Researcher: How does a binder grip a surface where acidic side chains, which like to stay in water, sit among prolines and a valine? That is the problem at this site on 6,7-dimethyl-8-ribityllumazine synthase from Bacteria candidate phyla.

The target is: MKNTQSDIGKSDKVSPNWKIGIVHSSFYKEDVLKMVESAQEFLVESGINPDNISVYAVAGCFEIPLIGSALADKGQANALMGLGIVVQGETQHAQEIAKQSARGMMNIQVKYKIPFANEVLHVDSLEDAQVRLDAKGREAAMAVLSSLLLLEDVGMK

The starting minibinder, 92 residues long, is: MNKKEFKKYMKGNIEKQRANAKRPGDLLKWKLRYKAILKLKREYKEFKKENGDIDKEMEEIEKQLDELEKIIKKKYEKEKKIDAKENKHHHH

Here is the predicted structure of the unmutated complex.
């Protein structure tokens, strides 16, 4: 299978039945929801059934690993993504939030062996995030599908 | 992507989108389904432009894309009208 980033969603092995959980921060919610919609668009155009995409709004980025781990533990997700924005200087403890959220998502990914794409954007200004929302949402969805396809190749049965 | 691979991709994804479109849905789900079928149609047009030579199987794919877009578009437009009426009743 030949894979560029743009070709990931074109695999005939993408299953419409994969359950994808999107867990997103409520900070800068209007902007974060644009990332969410972009991710949903890519998933559905790649063949995912929109009935199998679940979206969870959480208070902040620290709650992304919490809800993600609950979904993984109950077997309610084949893959997850964490979406958010932290703005240096506007968000208290921005560096710590971004770092610990990323660590939490990585630990869950390894513990449960499911993809947990991280697009918690740590930026110097909200405008820097705003120009990237569509692309970053699409990239989160591509990362999820790429990992699901590879997991099938490595551990298929 | 060569012609064989493209046909396999298109047929497989059309089957998935057709199955998705048999499900009920709210405005968001129909918007997502509509954007997905429009993306497939753009991919078909780009491939046709680059490869020029269209056989009967490619013509059938085009027919299925057009038919499916019509079905999905009608449902999406219906949901947009429902949403517009609800928003008029719930505006502050």
């Amino acid at each position: 299978m030949k894979n560029t980033q743009s070709d990931i969603g074109k695999s005939d092995k993408v299953s419409p039945n994969w359950k994808i959980g999107i867990v997103h921060s409520s900070f800068y919610k209007e902007d974060v929801l644009k990332m969410v919609e972009s991710a949903q668009e890519f998933l559905v155009e790649s063949g995912i059934n929109p009935d199998n995409i679940s979206v969870y709004a959480v208070a902040g980025c620290f709650e992304i690993p919490l809800i993600g781990s609950a979904l993984a533990d109950k077997g309610q997700a084949n893959a997850l993504m964490g979406l958010g924005i932290v703005v240096q200087g506007e968000t208290q403890h921005a560096q710590e939030i971004a770092k610990q959220s990323a660590r939490g998502m990585m630990n869950i990914q390894v513990k449960y062996k499911i993809p947990f794409a991280n697009e918690v954007l740590h930026v110097d200004s909200l405008e820097d995030a705003q120009v990237r929302l569509d692309a970053k949402g699409r990239e989160a969805a591509m990362a999820v599908l790429s990992s699901l396809l590879l997991l099938e190749d490595v551990g298929m049965k | 992507m060569n012609k064989k691979e493209f046909k396999k991709y298109m047929k497989g994804n059309i089957e998935k989108q057709r199955a998705n479109a048999k499900r009920p849905g709210d405005l968001l789900k129909w918007k997502l389904r509509y954007k997905a079928i429009l993306k497939l149609k753009r991919e078909y047009k780009e491939f046709k432009k680059e490869n020029g030579d269209i056989d009967k199987e490619m013509e059938e794919i085009e027919k299925q894309l057009d038919e499916l877009e019509k079905i999905i578009k009608k449902k999406y437009e219906k949901e947009k009208k429902i949403d517009a009426k609800e928003n008029k009743h719930h505006h502050h």

Modeller: All structures and binding outcomes here are computed estimates, not measurements. At the start, binder helix 1 runs past target P16, V44 and N49, while helix 2 lies against the target helix bearing E37, E41 and E45 and reaches loop residues P50 and D51. Each variant is compared with its parent, the best design so far.

Researcher: What does A19E do in helix 1?

Modeller: Predicted affinity is higher, and this variant becomes the parent. Neither alanine nor glutamate touches the target consistently, so the contacts don't explain the gain.

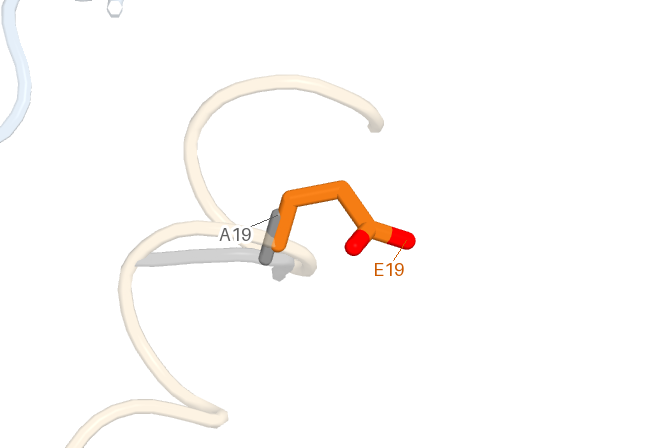
Binder A19E, with the old side chain gray and the new one orange; target residues, blue in close-ups, are too distant to appear here. Here and below, any dashes link polar atoms that lie close in one sampled model; the discussion ignores those that don't recur across predictions.

Researcher: And K29R, in helix 2?

Modeller: It lowers predicted affinity, so lysine stays. Both side chains rest on target P50 and form a salt bridge with D51, leaving no evident reason for the difference.

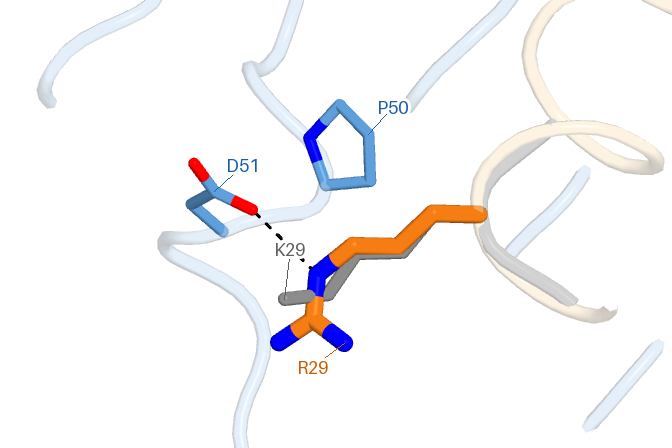
Binder K29R beside target P50 and D51.

Researcher: How does L32Q fare, a turn further along?

Modeller: Predicted affinity is much lower, and the mutation is dropped. The leucine nestles against target Q40, E41 and V44, whereas the glutamine variant cannot be placed reliably. Leucine probably covers the valine and the carbon stems of its neighbors, a patch where a polar amide would be costly to bury.

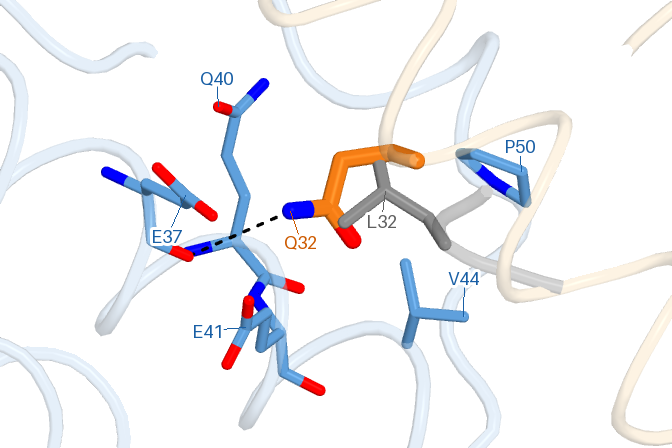
Binder L32Q with target E37, Q40, E41, V44 and P50.

Researcher: What about A36I, on the same helix?

Modeller: This gives far lower predicted affinity, and the parent stands. Alanine sits against target V44 and E45; with isoleucine, no convincing binding arrangement emerges. Both are nonpolar, so the likely trouble is a branched side chain crowding a space suited to a methyl group.

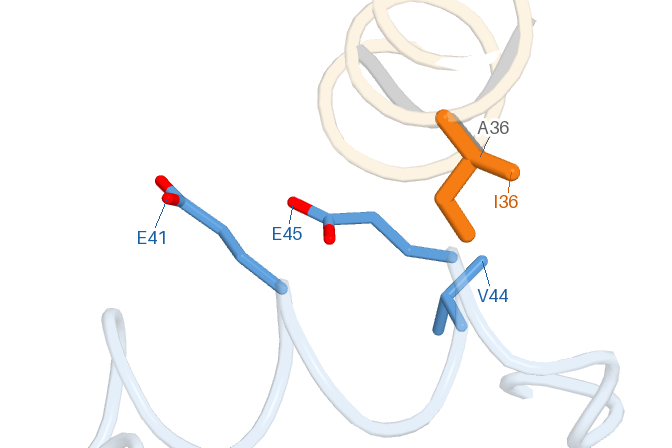
Binder A36I, laid onto the parent's pose, with target E41, V44 and E45.

Researcher: Back in helix 1, what comes of K16R?

Modeller: Lower predicted affinity, so it is not kept. Both residues lie against target P16 and G47, but lysine's hydrogen bond to the V14 backbone gives way to one from arginine to the S46 backbone. Binder K8 also gains packing against target D12. Preserving the charge is apparently not enough.

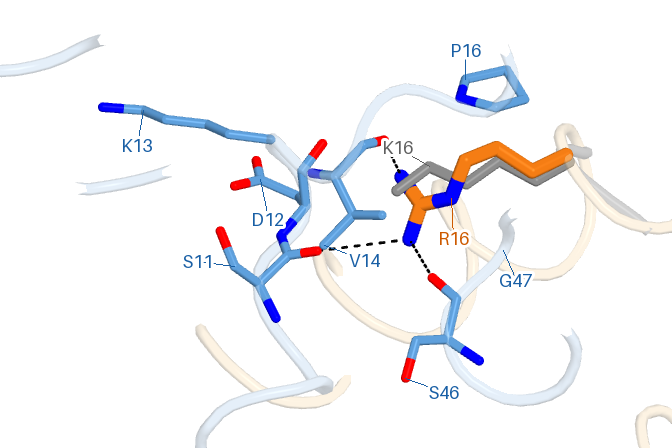
Binder K16R among target S11, D12, K13, V14, P16, S46 and G47.

Researcher: And K16I at that position?

Modeller: Predicted affinity is higher, and K16I joins A19E in the parent. Isoleucine gives up the bond to target V14 and leans on P16 and N49, plausibly because a hydrocarbon suits the proline ring.

The binder also shifts. Its N20 gains a hydrogen bond to target N49 and contact with D51, and its L28 meets target E37. Meanwhile binder K8, Y9 and N13 lose their links to target D12, K10 and E45, respectively. The benefit may come from this whole rearrangement.

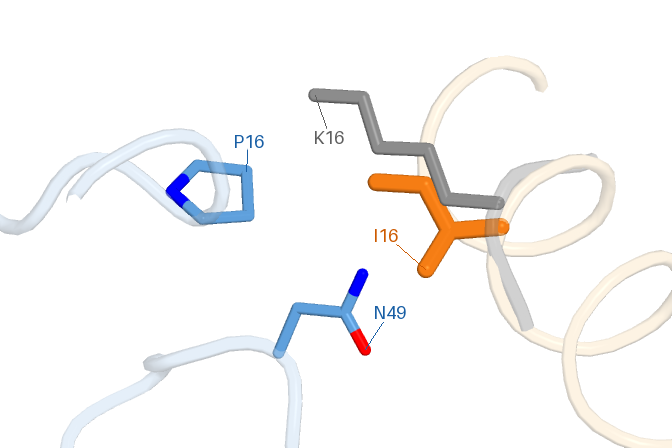
Binder K16I with target P16 and N49, the old binder laid onto the new pose.

Researcher: What happens with Q17R, next door?

Modeller: Predicted affinity falls much lower, so glutamine remains. It has no lasting target contact in this parent, while arginine hydrogen-bonds to target H24 with the binder docked differently. That bond seems poor compensation for leaving the earlier arrangement.

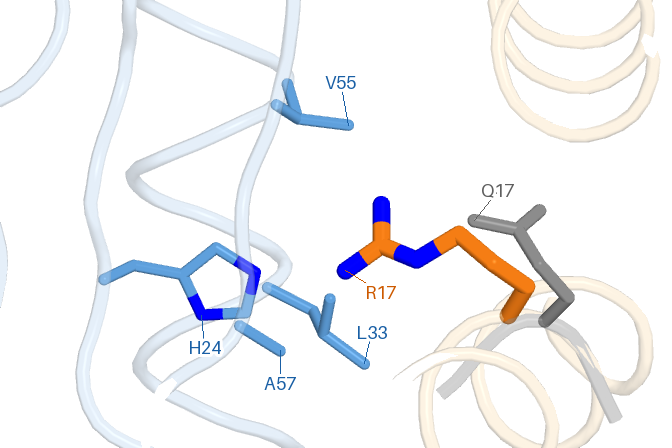
Binder Q17R with target H24, L33, V55 and A57, the old binder laid onto the new pose.

Researcher: How about K39E, in helix 2?

Modeller: The variant has far lower predicted affinity and is set aside. Lysine hydrogen-bonds to target S11 and lies along E45 and S46; with glutamate, the binder's placement is uncertain. Repulsion from target E45 is a reasonable explanation.

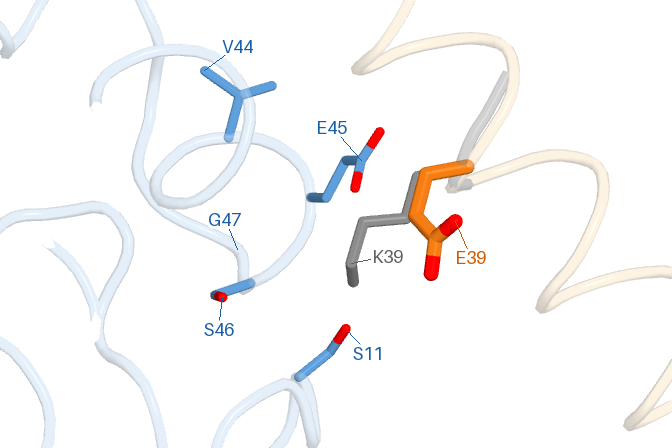
Binder K39E, laid onto the parent's pose, with target S11, V44, E45, S46 and G47.

Researcher: What do L28N and L32Q do together in that helix?

Modeller: They leave predicted affinity much lower, and neither is retained. In the parent, binder L28 touches target E37, and binder L32 covers target Q40, E41 and V44. The more polar pair yields no dependable pose. L32Q was already very damaging alone, so the share due to L28N is unknown.

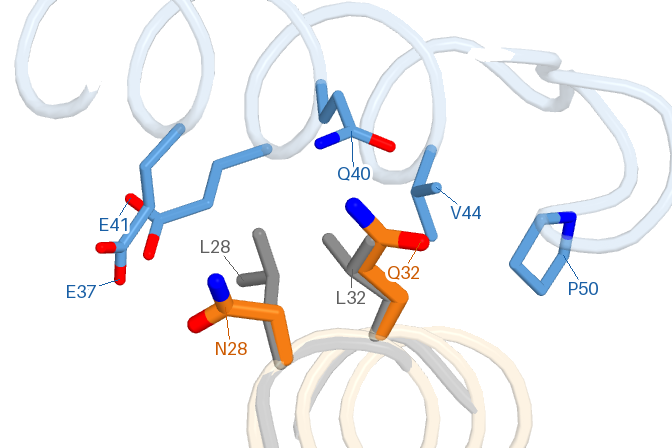
Binder L28N and L32Q, laid onto the parent's pose, with target E37, Q40, E41, V44 and P50.

Researcher: And N20A in helix 1, paired with K29R?

Modeller: Predicted affinity is far lower, leaving the parent unchanged. Binder N20 hydrogen-bonds to target N49 and presses on D51, while alanine only grazes D51. At binder position 29, arginine keeps lysine's hydrogen bond to the target P50 backbone and adds one to that of I53. Binder L32 also gains contact with P50. Losing the asparagine's amide may outweigh these additions, but the pair doesn't isolate either mutation.

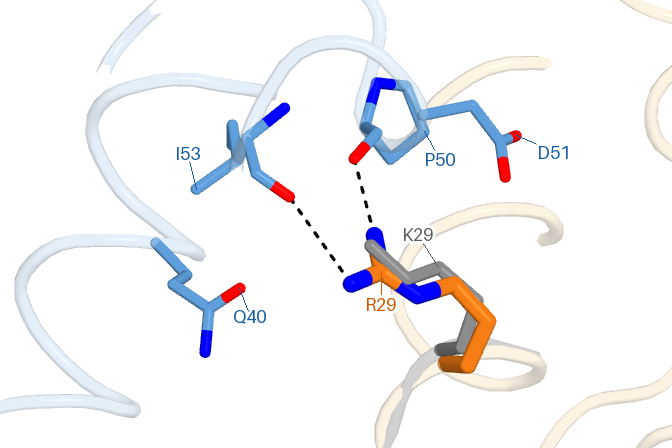
Binder K29R with target Q40, P50, D51 and I53.

Researcher: What is the effect of R23L, in the loop between those helices?

Modeller: Predicted affinity comes out lower, so arginine is retained. Leucine still touches target D51 but cannot reproduce the salt bridge, suggesting that charge pairing adds something beyond packing here.

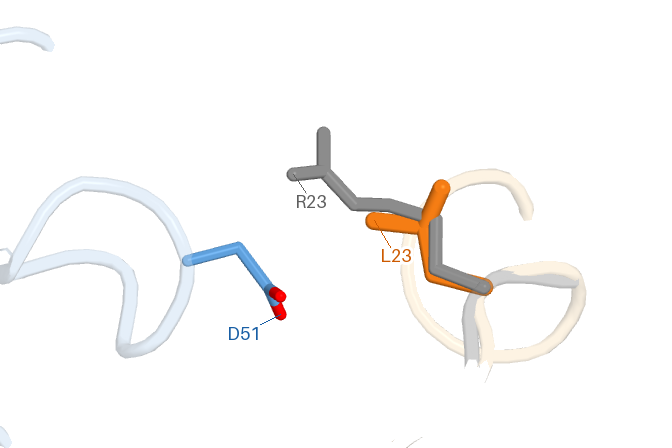
Binder R23L next to target D51.

Researcher: How do L28M and K39R fare together in helix 2?

Modeller: Predicted affinity is higher, and both enter the parent. Methionine rests on target E37, as leucine does. Arginine keeps contact with target E45, trading lysine's S11 hydrogen bond and S46 contact for a hydrogen bond to the V44 backbone and contact with G47. Binder R33 also settles against target P50. Arginine's broad, positive tip may suit a backbone carbonyl beside an acidic residue, though neither mutation can be credited alone.

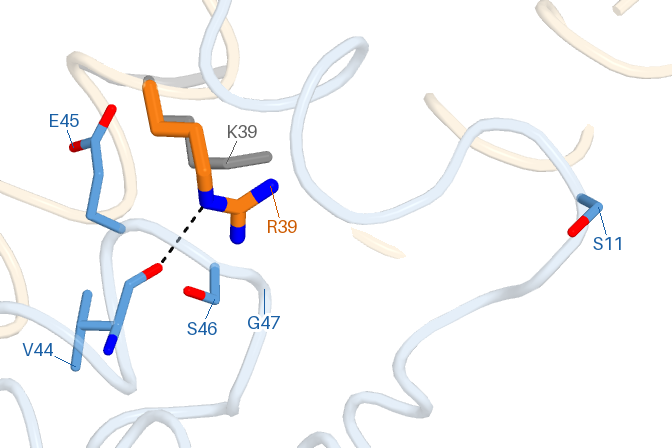
Binder K39R with target S11, V44, E45, S46 and G47.

Researcher: What about L32M?

Modeller: Predicted affinity is essentially unchanged, and leucine stays. Methionine covers the same target residues, Q40, E41 and V44. Elsewhere, binder N20 gains a hydrogen bond to target D51, and binder R33 comes off target P50. Taken with L32Q, this suggests that nonpolar character matters more here than exact shape.

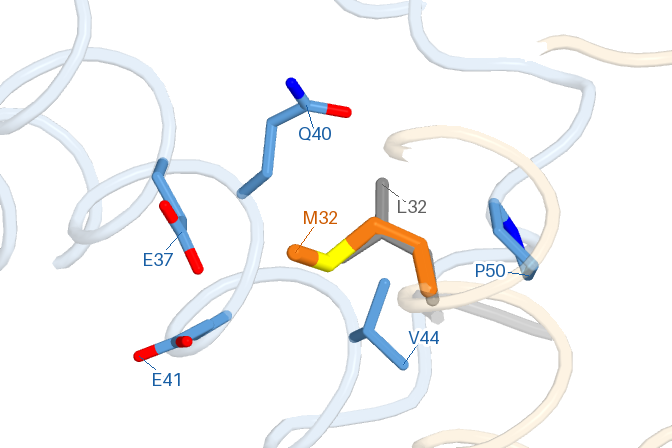
Binder L32M with target E37, Q40, E41, V44 and P50.

Researcher: And R33K, just beside it?

Modeller: Much lower predicted affinity, so the parent keeps arginine. Either residue contacts target P50 and forms a salt bridge with D51, but with lysine the binder shifts and its N20 loses packing against D51. Arginine may help hold the alignment, although these modest contact changes don't fully explain so large a drop.

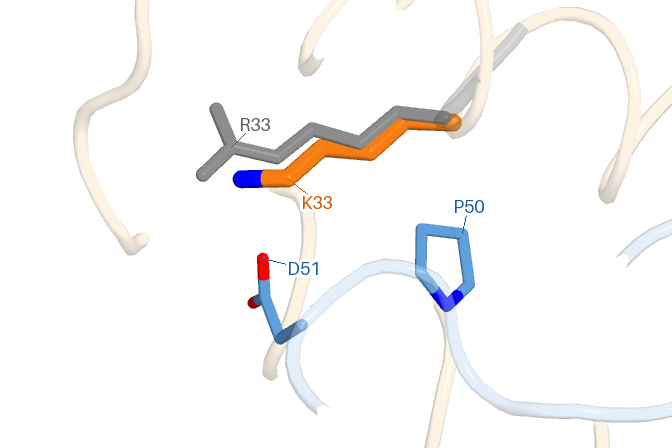
Binder R33K beside target P50 and D51.

Researcher: What does K29R do in the current parent?

Modeller: Predicted affinity stays about the same, and the mutation is not adopted. Lysine already hydrogen-bonds to the target backbone at P50 and I53. Arginine does likewise and adds packing and a salt bridge with D51, while binder R33 loses contact with target P50, so the changes may cancel. This mutation lowered predicted affinity in an earlier parent, so its effect appears to depend on its surroundings.

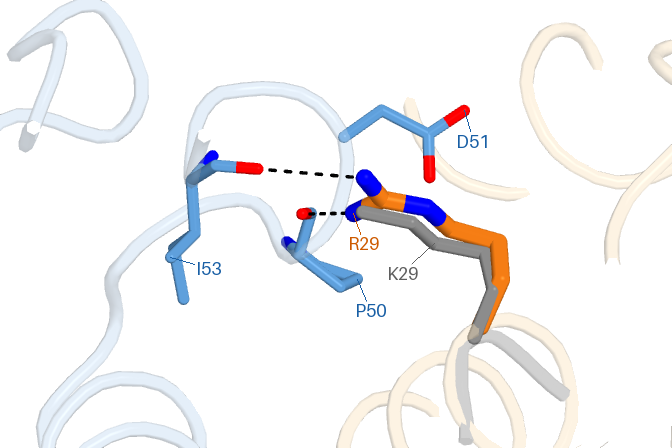
Binder K29R with target P50, D51 and I53.

Researcher: Which design is best overall?

Modeller: The one carrying K16I, A19E, L28M and K39R. Its predicted affinity is far higher than the starting design's, and its interface is modelled with confidence.

Its sequence is: MNKKEFKKYMKGNIEIQRENAKRPGDLMKWKLRYKAILRLKREYKEFKKENGDIDKEMEEIEKQLDELEKIIKKKYEKEKKIDAKENKHHHH

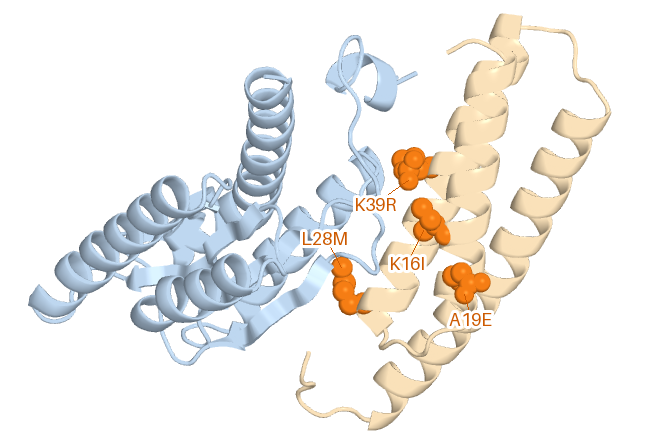
The whole final complex, with the target pale blue, the binder pale orange and the side chains that differ from the start as orange spheres.

Researcher: So what does this target want from a binder?

Modeller: The predictions favor nonpolar packing flanked by positive charges and hydrogen-bond donors. For packing, that means binder I16 against target P16 and N49, M28 against target E37, leucine or methionine at 32 over target V44, and a small residue at 36, where alanine ends up against target P50.

Around these, binder R23 and R33 pair with target D51, binder K31 with target E37 and E41, and binder R42 with target E45. Binder N20 hydrogen-bonds to target N49, while binder K29 and R39 reach the target's backbone. The roles of K31 and R42 rest on modelled contacts alone, and E19 is favored without any steady contact.

The predictions argue against glutamine at binder position 32, branched bulk at 36, negative charge at 39, arginine at 16 or 17, and leucine at 23. They also caution against treating lysine and arginine as interchangeable, above all at 33, where arginine is strongly preferred.